Side-chain changes in a minibinder against a clostridial enzyme IIA

The target was the lichenan-specific phosphotransferase enzyme IIA component from Clostridia: MNAVEKSMEIIAYGGEGKSLSMMAIQKAREGSFEEAGELLRQAHEAIVKCHQCHSELLFYDAERQDLQVSMLLVHAADHLTSADMTEAMAEEMIHLYKAVREEKKHV

The starting design was a helical minibinder of 81 residues: MSPDEQIELRKQEFLRALSDAQGISARGERVSAEILEGVKAAFRRYAEVVYALGTPPDRAELDRLRAQAVAGFAEILRANR

Backbone model:
């Protein structure tokens, strides 16, 4: 396993997931909820791949015990955490925007 | 097969694989690379179904079991030395 390559995959998938999550929030703010849902689904797929890469690194480290902590590895872990949080917040924001529009309908 | 049944099936397959490897190690026998690859493959299949079908509690359980698996690997590999 090449830890640098795997770290770059985590950064790439995490970045993709964050970008798609932010786009989903934007569409929900505009009232485009079907499009927001599709973007969030795509974000989820990218973030799953991010988690799979991270699990591979964890098992590699347990198996080899030679993984060195580097700023690149730390950066990759930051992307994973940020992507998870962004997706979770995007899901909640979509629910919030839906609720706000339902309240306007009843006013 | 329902999402809950699919998740439970893959979880039990993974837990059995890990337990079997830990049992070999506990008897003082070396755990082969093939057995260890099998445990990782079973974990991957469990994680895939949780990511595809799981609820937040299912993901929390996956996170706990991942940590357990990684710790179990470290213990087995130390004992193999």
């Amino acid at each position: 396993m090449n830890a640098v390559e795997k770290s770059m995959e985590i950064i790439a998938y995490g970045g993709e997931g964050k970008s798609l999550s932010m786009m989903a929030i934007q569409k929900a703010r505009e009232g485009s909820f079907e499009e927001a849902g599709e973007l969030l689904r795509q974000a989820h797929e990218a973030i799953v791949k991010c988690h799979q890469c991270h699990s591979e690194l964890l098992f590699y480290d347990a198996e080899r015990q030679d993984l060195q902590v580097s700023m690149l590895l730390v950066h990759a872990a930051d992307h994973l955490t940020s992507a998870d949080m962004t997706e979770a917040m995007a899901e909640e924001m979509i629910h919030l925007y839906k609720a706000v529009r339902e309240e306007k309908k009843h006013v | 097969m329902s999402p809950d049944e699919q998740i439970e099936l893959r979880k039990q397959e993974f837990l059995r694989a890990l337990s079997d490897a830990q049992g070999i190690s506990a008897r003082g026998e070396r755990v082969s690379a093939e057995i260890l690859e099998g445990v990782k493959a079973a974990f991957r299949r469990y994680a895939e179904v949780v990511y595809a079908l799981g609820t937040p509690p299912d993901r929390a359980e996956l996170d706990r079991l991942r940590a357990q698996a990684v710790a179990g690997f470290a213990e087995i590999l130390r004992a193999n030395r």

All structures and outcomes here were computed, and none was tested in the laboratory.

The binder laid its second and third helices against a helical stretch of the target from H44 to E63. Binder residues K40, F43, A69, V70 and F73 gathered around the target's F59, with hydrophobic L58 and acidic E63 of the target nearby, while binder Y51 reached the other end of the stretch. Each variant was made from, and compared with, the best binder so far, called the template.

The first variant carried R59→Q in helix 3, where the arginine only grazed target H44. It ranked about level with the template and was not kept. The glutamine found no lasting partner, suggesting that the position contributed little in this setting.

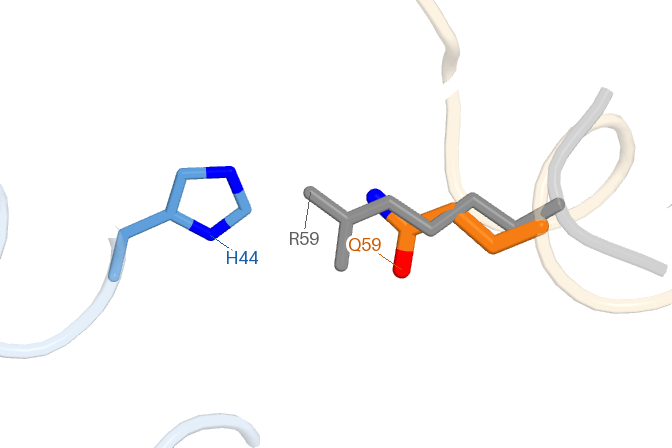
R59→Q beside target H44, with the old side chain in gray, the new one in orange and target residues in blue. Only one of the repeated predictions is pictured each time, with dashes for its possible hydrogen bonds; some don't hold up in repeat predictions, and the text doesn't count them.

L77→K replaced a helix 3 leucine that rested against target E63. This variant came out ahead and became the template. The lysine lay against the same glutamate, and although no salt bridge appeared, a polar, positive side chain probably suited that acidic neighbour better than a hydrocarbon did.

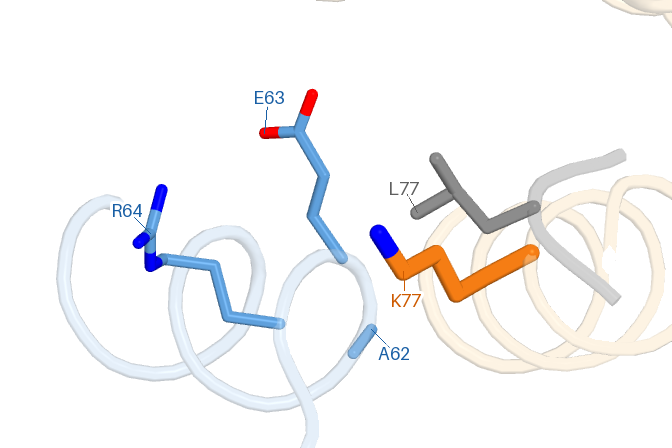
L77→K with target A62, E63 and R64.

In helix 2, K40→F changed a lysine that leaned on target F59 and formed a salt bridge with target E63. The variant ranked far worse, and K40 stayed. The binder could no longer be placed reliably. Lysine offers both a nonpolar stem for the ring and a charged tip for the carboxylate, and a bulky, neutral phenylalanine presumably could not fill that double role.

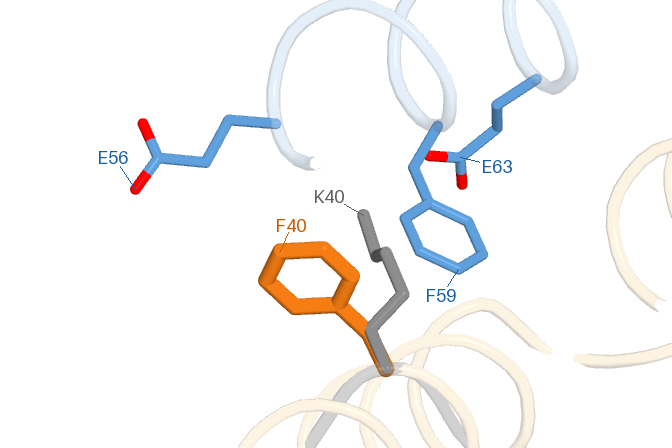
K40→F laid onto the template's pose, with target E56, F59 and E63.

R66→T altered the helix 3 arginine that hydrogen-bonded to target S55. It came out far behind in the prediction and was dropped. With no dependable pose there were no new contacts to inspect, but threonine was probably too short to reach the serine.

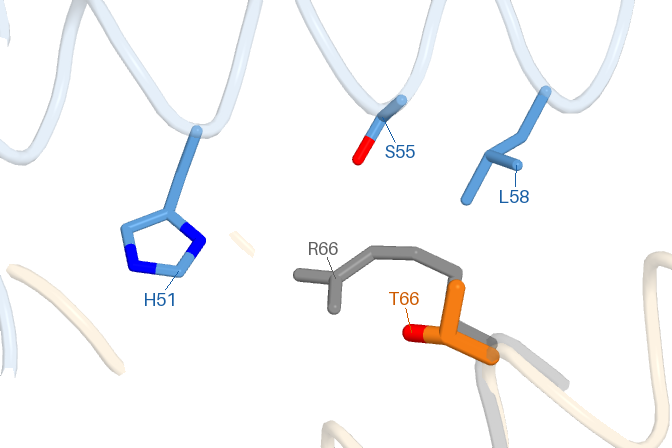
R66→T laid onto the template's pose, with target H51, S55 and L58.

V70→M lengthened a helix 3 side chain seated on target L58 and F59. The variant ranked worse, so valine remained. Methionine kept both contacts and added target A62, while binder R66 gained contact with target F59. These additions did not explain the result, though the longer, more flexible chain may have fitted less comfortably.

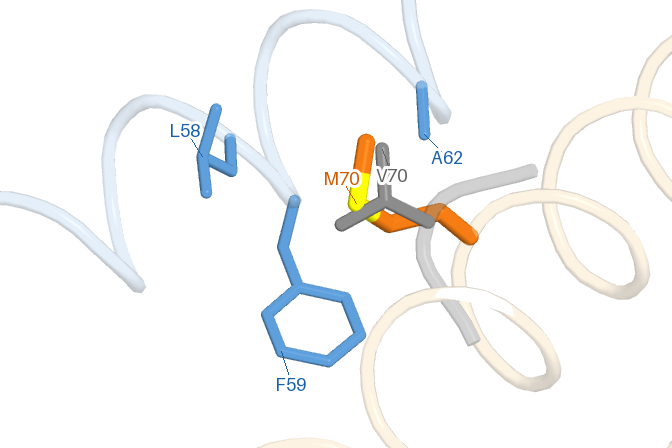
V70→M with target L58, F59 and A62.

The next variant combined K40→E and F43→G in helix 2. Both old residues touched target F59, and the lysine also paired with target E63. Together the mutations ranked far worse and were discarded, with the binder's placement left uncertain. Glutamate could repel E63, while glycine removes a ring and tends to destabilize helices, so either or both could have been responsible.

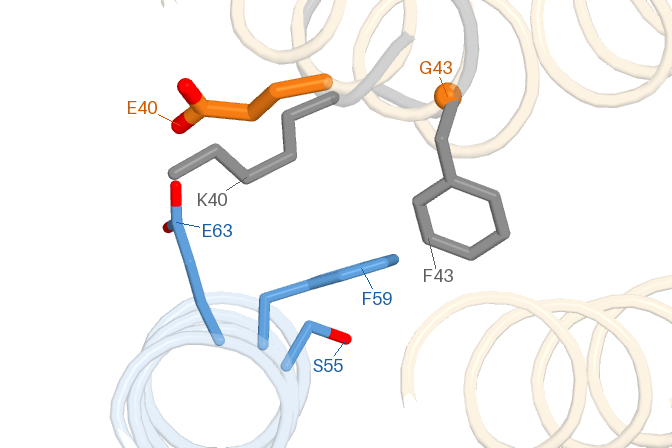
K40→E and F43→G laid onto the template's pose, with target S55, F59 and E63.

P56→R replaced a proline early in helix 3 that had no stable contact with the target. The prediction put this variant ahead, making it the template. The arginine lay against target A88, and binder R59 gained a salt bridge to target E87. A long, positive side chain seemed to extend the interface toward the target's acidic patch of D84, E87 and E91.

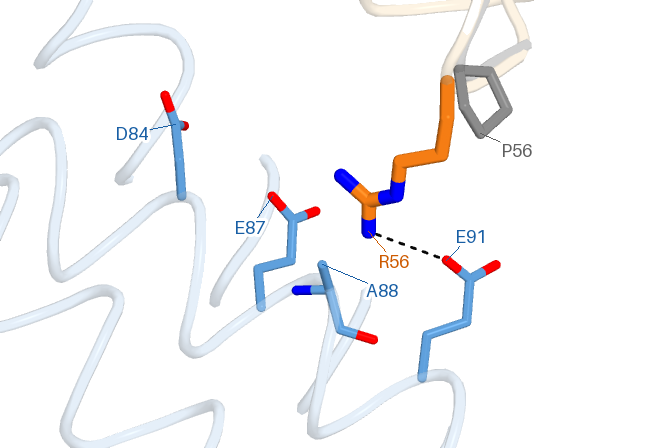
P56→R with target D84, E87, A88 and E91.

Y51→S removed a helix 2 tyrosine that covered target V48 and H51, hydrogen-bonded to that histidine, and made a backbone hydrogen bond to target H44. The variant came out behind and was set aside. Serine preserved the H44 bond and the V48 contact but lost target H51, and the salt bridge from binder R44 to target E56 also disappeared. The tyrosine's reach to H51 was a likely part of its value.

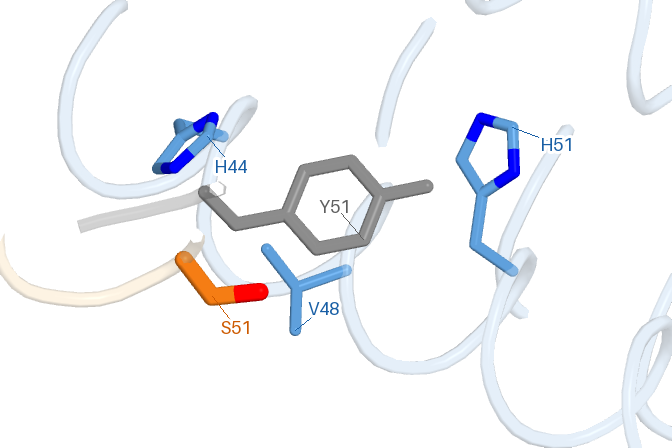
Y51→S with target H44, V48 and H51.

R44→M and R56→Q were made together. In the template, R44 of helix 2 paired with target E56, and R56 touched target A88. This combination ranked worse, and both arginines stayed. Methionine rested on target S55 and E56 without the charge pairing, while glutamine made no persistent contact. Either loss could have mattered.

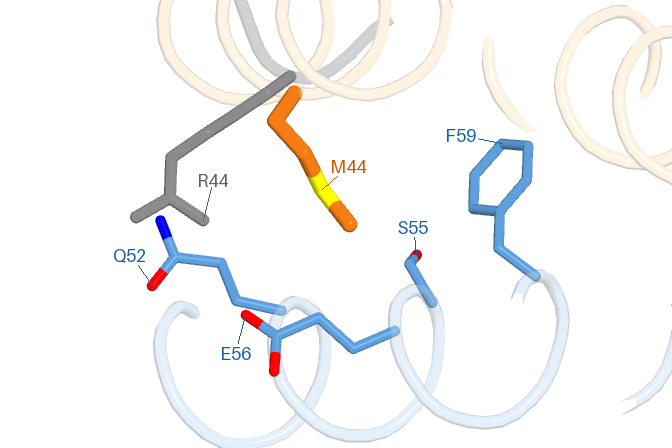
R44→M with target Q52, S55, E56 and F59.

Y51→I returned to the tyrosine that engaged target H44, V48 and H51. It fell far behind the template, which kept Y51. No trustworthy pose emerged. Since serine had cost less, hydrophobicity alone was apparently not enough, and isoleucine's branching close to the backbone may have added a poor fit to the loss of the ring.

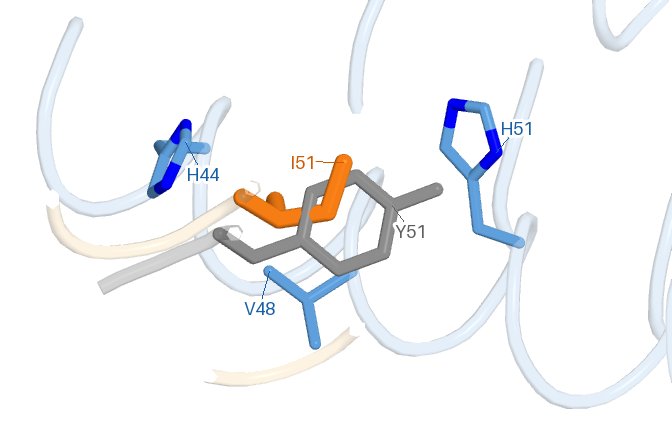
Y51→I laid onto the template's pose, with target H44, V48 and H51.

R59→Q was tried again, now with the arginine hydrogen-bonded to target H44 and salt-bridged to target E87. The ranking hardly moved, and the template stood. Glutamine only brushed H44, and the bridge from binder R44 to target E56 was lost too. Neither bridge seemed to carry much weight, perhaps because water competes well for surface charges.

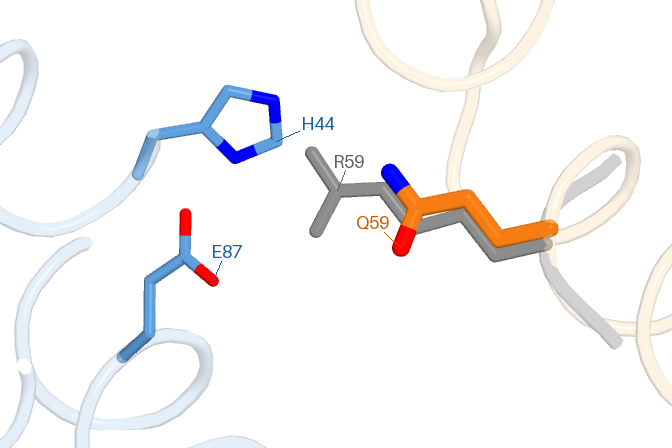
R59→Q with target H44 and E87.

R56→H exchanged the arginine lying against target A88. The result ranked worse and was not carried forward. Like proline and glutamine before it, histidine held no steady contact. Being shorter and mostly uncharged, it was probably a poorer match for the acidic patch.

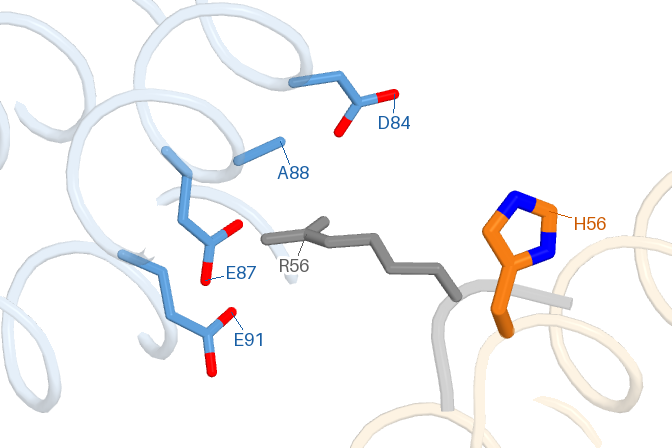
R56→H with target D84, E87, A88 and E91.

F43→H and K77→S changed residues that touched target F59 and E63, respectively. The pair came out ahead, and both entered the template. Histidine kept a ring against F59, while serine stayed against E63 and hydrogen-bonded to its backbone. Elsewhere, binder L36 met target E63, binder R66 met target F59, and binder R81 bonded to the backbone of target R64, while binder F73 lost a contact with E63. The small serine may have let this end settle closer, but neither mutation could be credited alone.

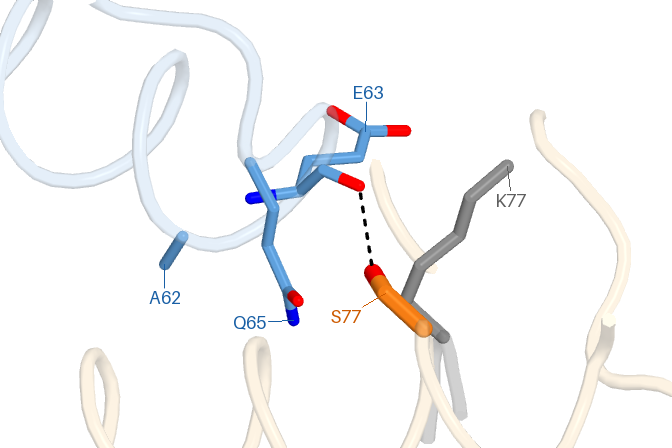
K77→S with target A62, E63 and Q65.

On this template, R59→Q again removed an arginine bonded to target H44 and E87. The two designs ranked about the same, so arginine was retained. Glutamine made only glancing contact with H44, supporting the inference that the arginine's bonds were dispensable.

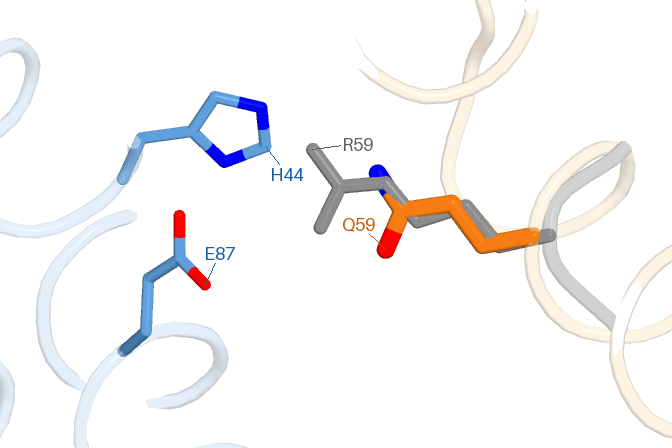
R59→Q near target H44 and E87.

R56→E and R59→K changed both arginines facing the acidic patch. By now R56 touched target A88 and bridged to target E87 and E91, while R59 still held target H44 and E87. The variant came out behind and was not adopted. Neither new residue kept a stable contact. Charge reversal at binder position 56 was the likelier cause, given that position 59 had tolerated glutamine, although lysine was not tested alone.

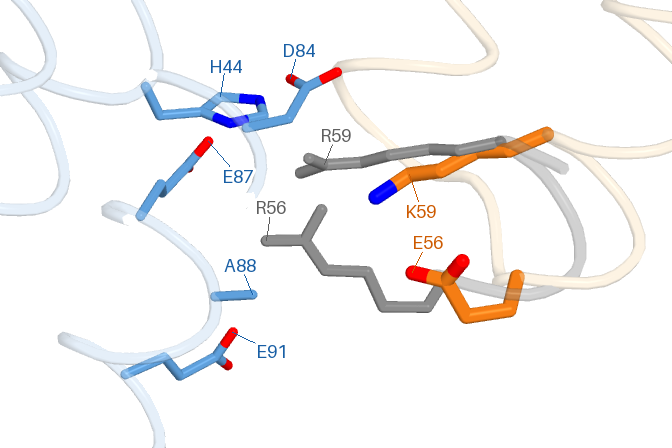
R56→E and R59→K with target H44, D84, E87, A88 and E91.

F73→V shrank a helix 3 residue whose ring lay on target F59. This variant ranked better and became the template. Valine kept F59 and also touched target A62 and E63, while binder L36 lost its contact with E63. The compact side chain plausibly let the helix sit more snugly on the target.

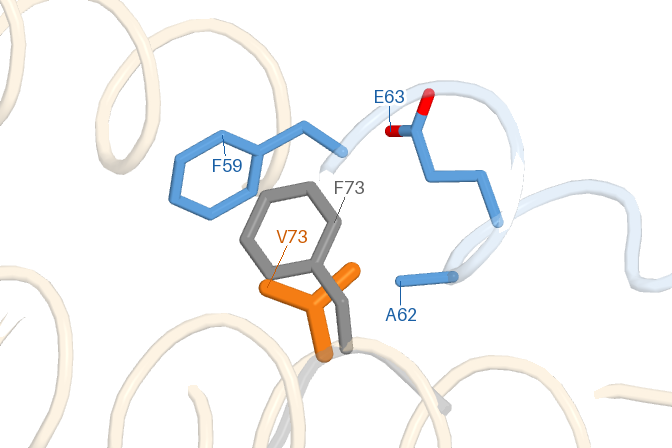
F73→V with target F59, A62 and E63.

That variant was the best overall and ranked far better than the start, from which it differed by F43→H, P56→R, F73→V and L77→S. Its interface was predicted with confidence, and its sequence was: MSPDEQIELRKQEFLRALSDAQGISARGERVSAEILEGVKAAHRRYAEVVYALGTRPDRAELDRLRAQAVAGVAEISRANR

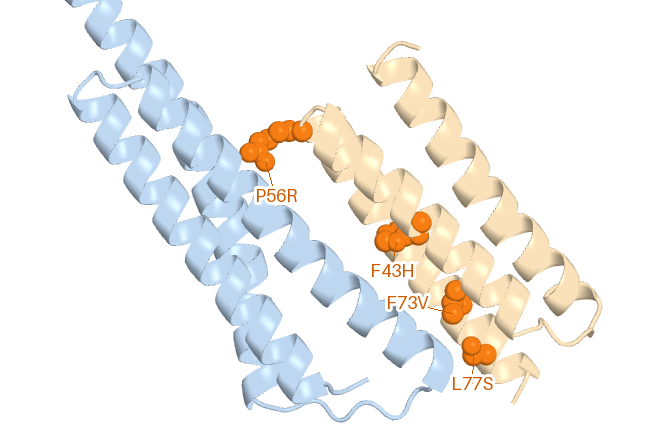
The whole final complex, with the target in pale blue, the binder in pale orange and side chains that differ from the start as orange spheres.

The predictions favored a close fit around the target's L58, F59 and A62, with compact valines at binder positions 70 and 73 in preference to larger side chains. They favored lysine at binder position 40 to span target F59 and E63, arginine at 66 to reach target S55, and tyrosine at 51 to cover target V48 and H51. Binder position 56 did best with arginine facing the acidic patch, and position 77 with a polar residue beside target E63. Serine there did well in combination with histidine at 43, while binder position 59 accepted arginine or glutamine about equally. The changes to avoid, by these predictions, were removing the positive charge at binder position 40 or 56, shortening R66, giving up the ring of Y51, and adding bulk at position 70.